Mutations in an antibody Fv designed against 8-oxo-dGTP diphosphatase

The target is 8-oxo-dGTP diphosphatase from unclassified Acidobacteriota: MVIDVVAAVIRRDGKILITQRLDDVDLARLWEFPGGKVEAGESFEVALQREILEELGVEIRIHEEFFTTEHDYITKSVRLHFYVCTILRGEPAPLAVADLRWIRPDELWNFEFPPADADLIARLARDVR

The starting Fv, numbered sequentially along each chain, is: VH: EVQLLESGGGLVQPGGSLRLSCAASGFGGDHGRMSWVRQAPGKGLEWVSAINGPGDSTYYADSVKGRFTISRDNSKNTLYLQMNSLRAEDTAVYYCAKYDRATMTLGFWGQGTLVTVSS VL: DIVMTQSPDSLAVSLGERATINCKSSQSLFYSFYDISLLAWYQQKPGQPPKLLIYWALKRHSGVPDRFSGSGSGTDFTLTISSLQAEDVAVYYCQQTYSSLYTFGQGTKVEIK

The two are predicted to dock like this:
Amino acid sequence: MVIDVVAAVIRRDGKILITQRLDDVDLARLWEFPGGKVEAGESFEVALQREILEELGVEIRIHEEFFTTEHDYITKSVRLHFYVCTILRGEPAPLAVADLRWIRPDELWNFEFPPADADLIARLARDVR
Amino acid sequence: EVQLLESGGGLVQPGGSLRLSCAASGFGGDHGRMSWVRQAPGKGLEWVSAINGPGDSTYYADSVKGRFTISRDNSKNTLYLQMNSLRAEDTAVYYCAKYDRATMTLGFWGQGTLVTVSS
Amino acid sequence: DIVMTQSPDSLAVSLGERATINCKSSQSLFYSFYDISLLAWYQQKPGQPPKLLIYWALKRHSGVPDRFSGSGSGTDFTLTISSLQAEDVAVYYCQQTYSSLYTFGQGTKVEIK
């Protein structure tokens, strides 16, 4: 079974926004790129705007799908669709996340992310300026 | 190749102090979560302490809380454990372990350093 | 803290026979988004650090022989060695990595009968 997930690589001032899970019953220590599951009948862009507004209270400009990867767990595979984004309106607040941080791409390896994010992190940390 | 190498163990009297170090190499810029795990002679594994990558979140087992302090220096790729007010029950081999994000476990282990607390 | 309880404390099994070790956690280790349980099994031989055998309760780590398998979900887990070999004499530990306090079970010593 393959689950489609959309996530935002929100850039500002040379940094990327990462969030920590609010849910204290499921891996609350892990960091993520903000986003979530695509719901039935939803386009990927609609799903991403919905998740970002819910989690952070902001409206984003979605520029392009930057990176798609698939990670196999035991009974499920997760297909991650990462989009480059900027903030169009608002200031991010932890509305449905435990914490948020703006970090440089070279700091990504200092944080615990789910295994599915490893390929994206490697790509972002390797990008030259 | 990845390596974790503990040092600083030895014989110390009850009430004394000791500082353990763990040198990490081969991990590149991966300054991820690290832990100390101890094993008393003939006993099982006991997780002792952990620190996140940035070094700003620390966790301790109740048995050591208030006596031990975990820290790290990412510029030197080194993990530390400051052990104060040592007791006989702290006698153990102390392992340095590093989180493996692929398995979400303590996938990397050092060979350990022995701490003996004895009068 | 999540308490991990193993049974039995020790186990003697004839070569080529099945060894079974149980582990129970005081709360669920199940992460429903990925349908995995954050339970690991380690093997430790005398004078050596622990070696990872099984992660996510069910998945063999690379290089681990097929005779090792994990089962269970949530709170109840089992490590099975389908045909015990001489080199499998060791102490086996379960560990949860669900919480920030990565607690271990007390260990199960496996010996040849």

All structures and binding effects described here come from computation, not from measurement.

The first variant, VL Asp35Glu, leaves predicted affinity about the same. In this CDR-L1 position, either acid hydrogen-bonds to target Thr75 and forms a salt bridge with target Lys76. VL Lys59 gains a contact with target Ile74, while VL Ser32 loses a backbone hydrogen bond to target Lys76. The starting design remains the template, the running best on which each mutation is made.

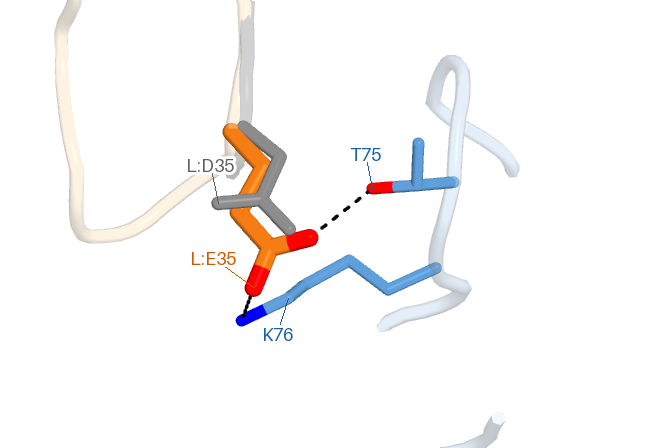
VL Asp35Glu beside target Thr75 and Lys76, with the old side chain in gray, the new one in orange and target residues in blue. These views use one predicted model apiece and draw its polar contacts as dashes; the text goes by what most predictions agree on, which may be fewer bonds.

VL Tyr102His, in CDR-L3, has a neutral predicted effect. Neither ring keeps a consistent contact with the target, so there seems little to gain or lose, and the tyrosine stays.

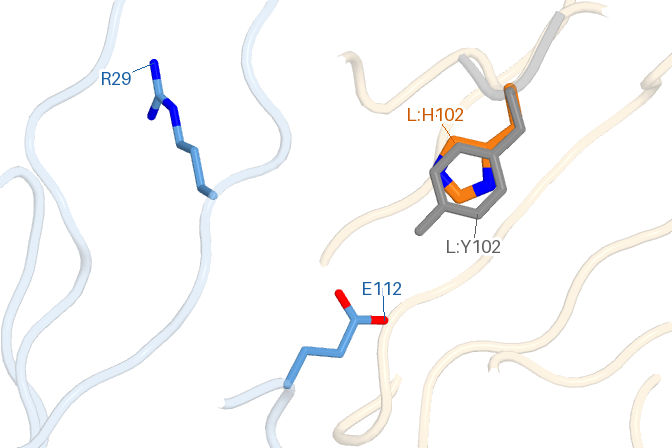
VL Tyr102His with target Arg29 and Glu112.

With VH Asp30Tyr, predicted affinity decreases. The CDR-H1 aspartate only grazes target Trp109, and the tyrosine variant cannot be placed reliably, so the contacts do not explain the loss. The template is unchanged.

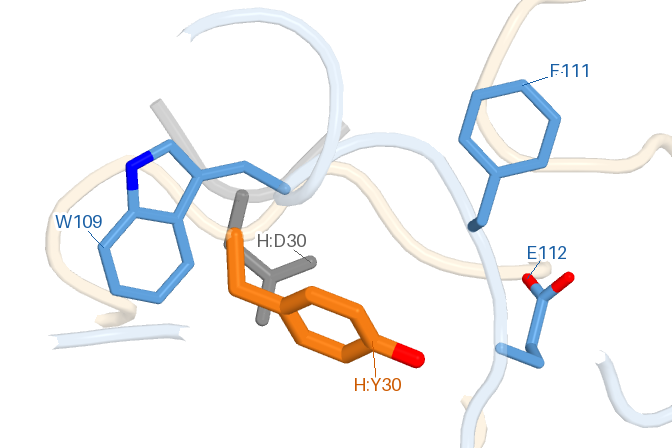
VH Asp30Tyr with target Trp109, Phe111 and Glu112.

Next door, VH His31Asn makes no appreciable difference to predicted affinity. Asparagine rests against target Asn110 as histidine does, adding a hydrogen bond to it and a backbone-to-backbone bond with target Trp109. However, VH Arg101 loses its own bond to that tryptophan's backbone, which may offset the gain. Histidine is retained.

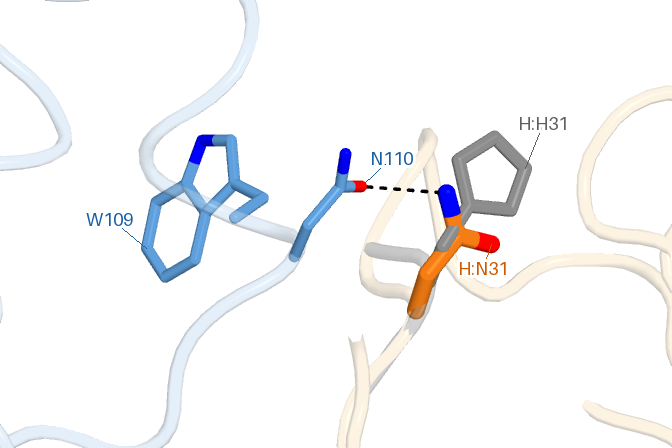
VH His31Asn with target Trp109 and Asn110.

For VH Arg101Gln, in CDR-H3, the predicted effect is positive. Arginine lies against target Trp109 and hydrogen-bonds to the backbone of target Trp109 and Phe111. Glutamine instead packs against target Phe113 and bonds to the backbone of target Pro114. A shorter, neutral amide apparently suits this stretch better, even though the bond from VL Ser32 to target Lys76 is lost. This variant becomes the template.

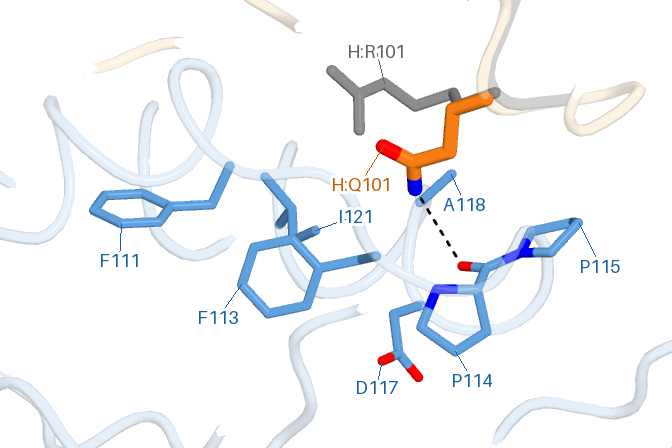
VH Arg101Gln with target residues including Phe111, Phe113, Pro114 and Ala118.

Predicted affinity holds level with VH Gly29Arg. The CDR-H1 glycine hardly reaches target Trp109 and Asn110, whereas arginine lies against the tryptophan. That contact may only just repay the cost of ordering a long, flexible side chain, and the mutation is not kept.

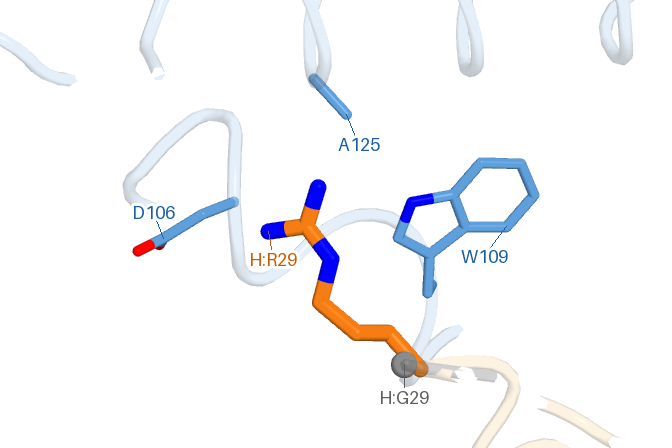
VH Gly29Arg with target Asp106, Trp109 and Ala125.

VL Tyr34Arg decreases predicted affinity sharply. In the template, this CDR-L1 tyrosine sits against target Tyr73 and Pro114. The variant has no trustworthy modelled arrangement, so the cause is uncertain, but a flexible cation is plausibly a poor substitute for a ring packed against two other rings. Tyrosine stays.

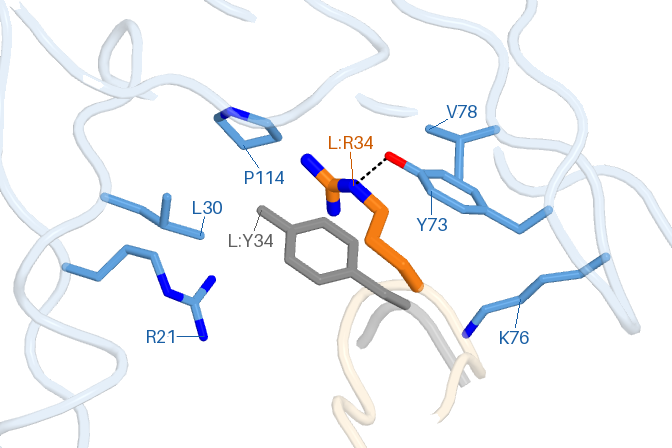
VL Tyr34Arg with target residues including Tyr73, Lys76, Val78 and Pro114.

The predicted effect of VH Gly53Asn is strongly negative. This CDR-H2 glycine makes a backbone-to-backbone hydrogen bond with target Asn110. Such a close approach may leave no room for a side chain, although the variant's placement is too uncertain to confirm this. The template keeps its glycine.

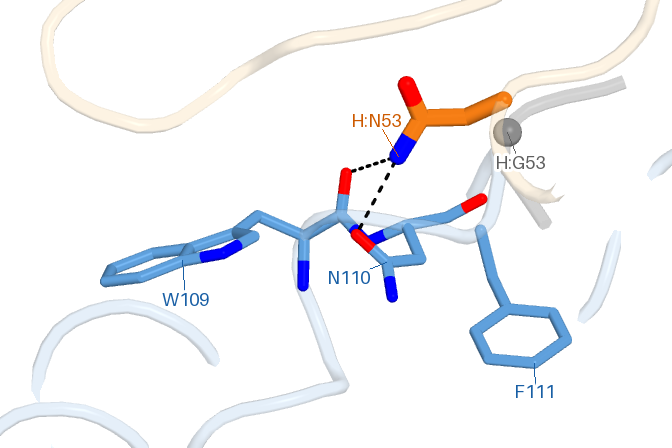
VH Gly53Asn with target Trp109, Asn110 and Phe111.

VL Ser100Trp, in CDR-L3, leaves predicted affinity essentially unchanged. Serine just brushes target Arg29, while tryptophan covers target Ala28 and Arg29 and hydrogen-bonds to the alanine's backbone. VH Gln101 also gains a bond to the backbone of target Phe113. Why these additions bring no benefit is unclear, and the variant is set aside.

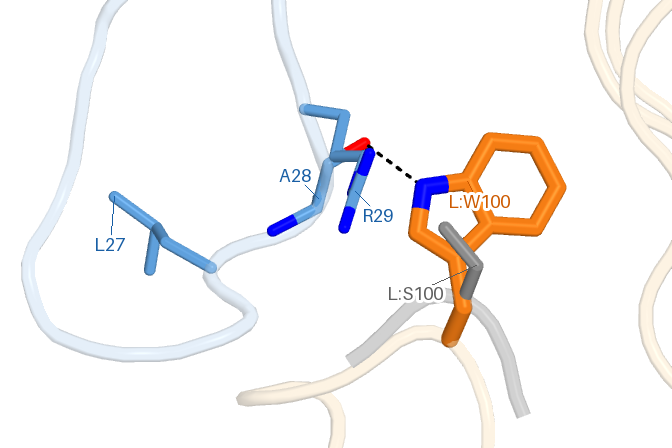
VL Ser100Trp with target Leu27, Ala28 and Arg29.

Predicted affinity increases with VH Tyr99Trp. The CDR-H3 tyrosine contacts target Glu112, and the larger indole keeps that contact while reaching target Leu30, probably burying more nonpolar surface. Nearby, VH Gln101 gains a bond to the backbone of target Phe113 and a contact with target Ala118, and VL Ser32 recovers its bond to target Lys76. The template now carries both VH Trp99 and VH Gln101.

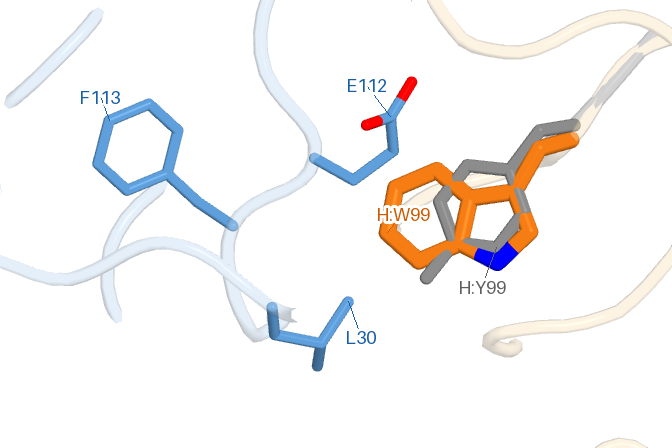
VH Tyr99Trp with target Leu30, Glu112 and Phe113.

VL Tyr34Pro has a large negative predicted effect. In the current template the tyrosine touches target Tyr73 and Val78, and proline keeps only the first. VH Trp99 also loses target Leu30, and VH Gln101 loses its hydrogen bond and packing with target Pro114. New contacts, from VH Met104 and VL Tyr31 to target Leu30 and from VH Asp30 to target Trp109, evidently do not compensate. Since arginine also fares badly here, loss of the aromatic ring is the likeliest shared cause. The mutation is dropped.

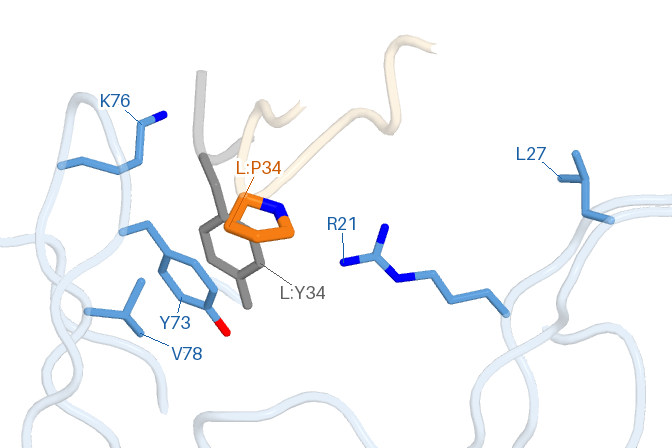
VL Tyr34Pro with target residues including Tyr73, Lys76 and Val78.

VH Gly29Arg, made this time on the updated template, again has a neutral predicted effect. Arginine once more turns a glancing contact into packing against target Trp109. The VH Gly53 backbone gains a hydrogen bond to target Glu112, and VL Phe33 meets target Arg21, but the template stands.

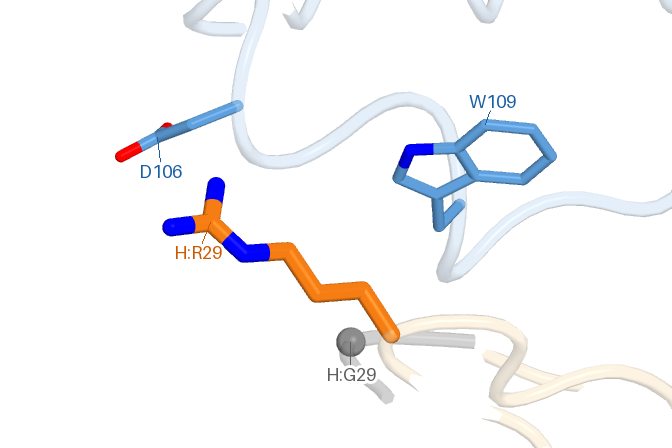
VH Gly29Arg with target Asp106 and Trp109.

With VL Tyr31Arg, predicted affinity decreases steeply. This CDR-L1 tyrosine leans on target Leu27, whereas arginine only skims target Asp23 and Ala28. As with VL Tyr34Pro, VH Trp99 parts from target Leu30 and VH Gln101 from target Pro114, suggesting that aromatic packing in CDR-L1 helps seat CDR-H3 as well. Tyrosine is retained.

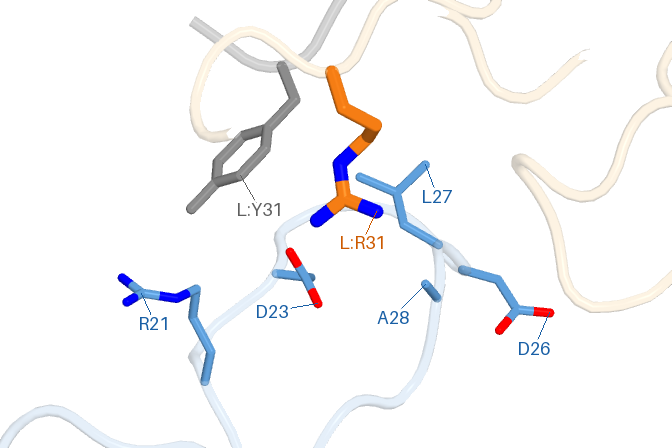
VL Tyr31Arg with target residues including Asp23, Leu27 and Ala28.

VH Tyr59Glu, in CDR-H2, produces no clear change in predicted affinity. Tyrosine lies against target Arg29 and hydrogen-bonds to it, and glutamate replaces both interactions with a salt bridge. The trade appears even, and it is not carried forward.

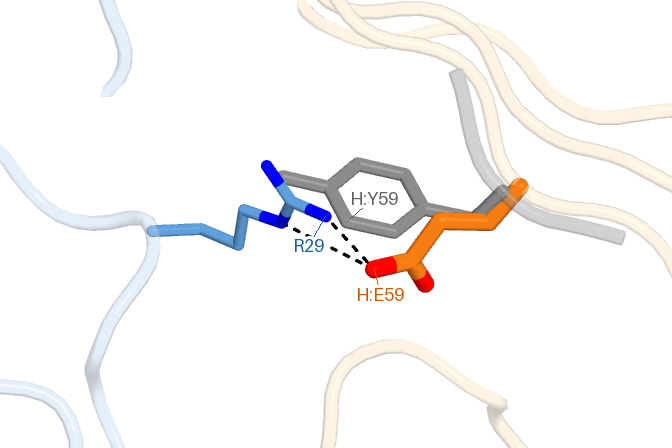
VH Tyr59Glu with target Arg29.

For VH Tyr59Asp, the predicted effect is positive. Aspartate also exchanges the tyrosine's contacts for a salt bridge with target Arg29, so charge alone cannot explain the gain. The shorter acid may form the pair with better geometry or less loss of flexibility. The VH Gly53 backbone also bonds to target Glu112, although that bond appears without benefit in VH Gly29Arg. This variant becomes the template.

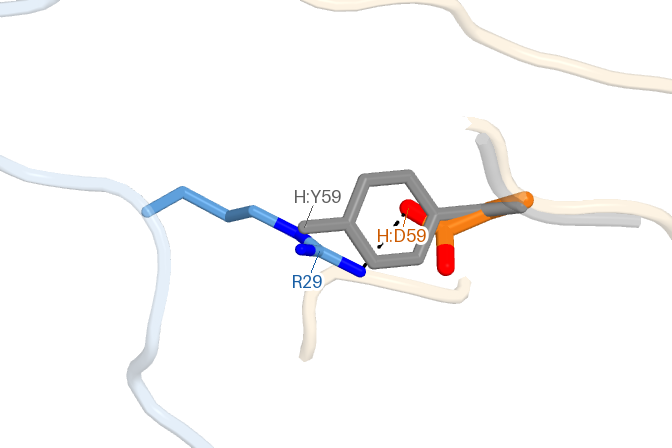
VH Tyr59Asp with target Arg29.

The best design overall combines VH Tyr59Asp, VH Tyr99Trp and VH Arg101Gln with an unchanged VL. Its predicted affinity is far above that of the start, and its interface is modelled with confidence. Its sequence is: VH: EVQLLESGGGLVQPGGSLRLSCAASGFGGDHGRMSWVRQAPGKGLEWVSAINGPGDSTDYADSVKGRFTISRDNSKNTLYLQMNSLRAEDTAVYYCAKWDQATMTLGFWGQGTLVTVSS VL: DIVMTQSPDSLAVSLGERATINCKSSQSLFYSFYDISLLAWYQQKPGQPPKLLIYWALKRHSGVPDRFSGSGSGTDFTLTISSLQAEDVAVYYCQQTYSSLYTFGQGTKVEIK

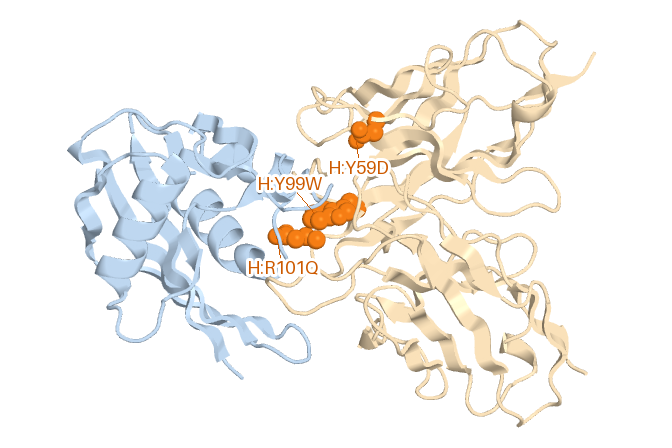
The whole final complex, with the target in pale blue, the binder in pale orange and the side chains that differ from the start as orange spheres.

Against this target, the predictions favor a CDR-H3 with a large aromatic at VH 99, spanning target Leu30 and Glu112, and a neutral amide at VH 101, bonding to the backbone of target Phe113 and Pro114. In CDR-H2 they favor glycine at VH 53 and the shorter acid, aspartate, at VH 59 opposite target Arg29. VH Asp56 pairs with target Arg101, though its contribution is untested. In CDR-L1 they favor tyrosines at VL 31 and VL 34, the first against target Leu27 and the second against target Tyr73 and Val78, while either acid serves at VL 35 beside target Lys76.

The predictions argue against arginine in place of either CDR-L1 tyrosine, proline at VL 34, asparagine at VH 53 and tyrosine at VH 30. Extra contacts at VH 29, VH 31 and VL 100 bring no clear predicted gain. What they favor is keeping the VL aromatic packing intact while refining the size and chemistry of VH side chains that already meet the target.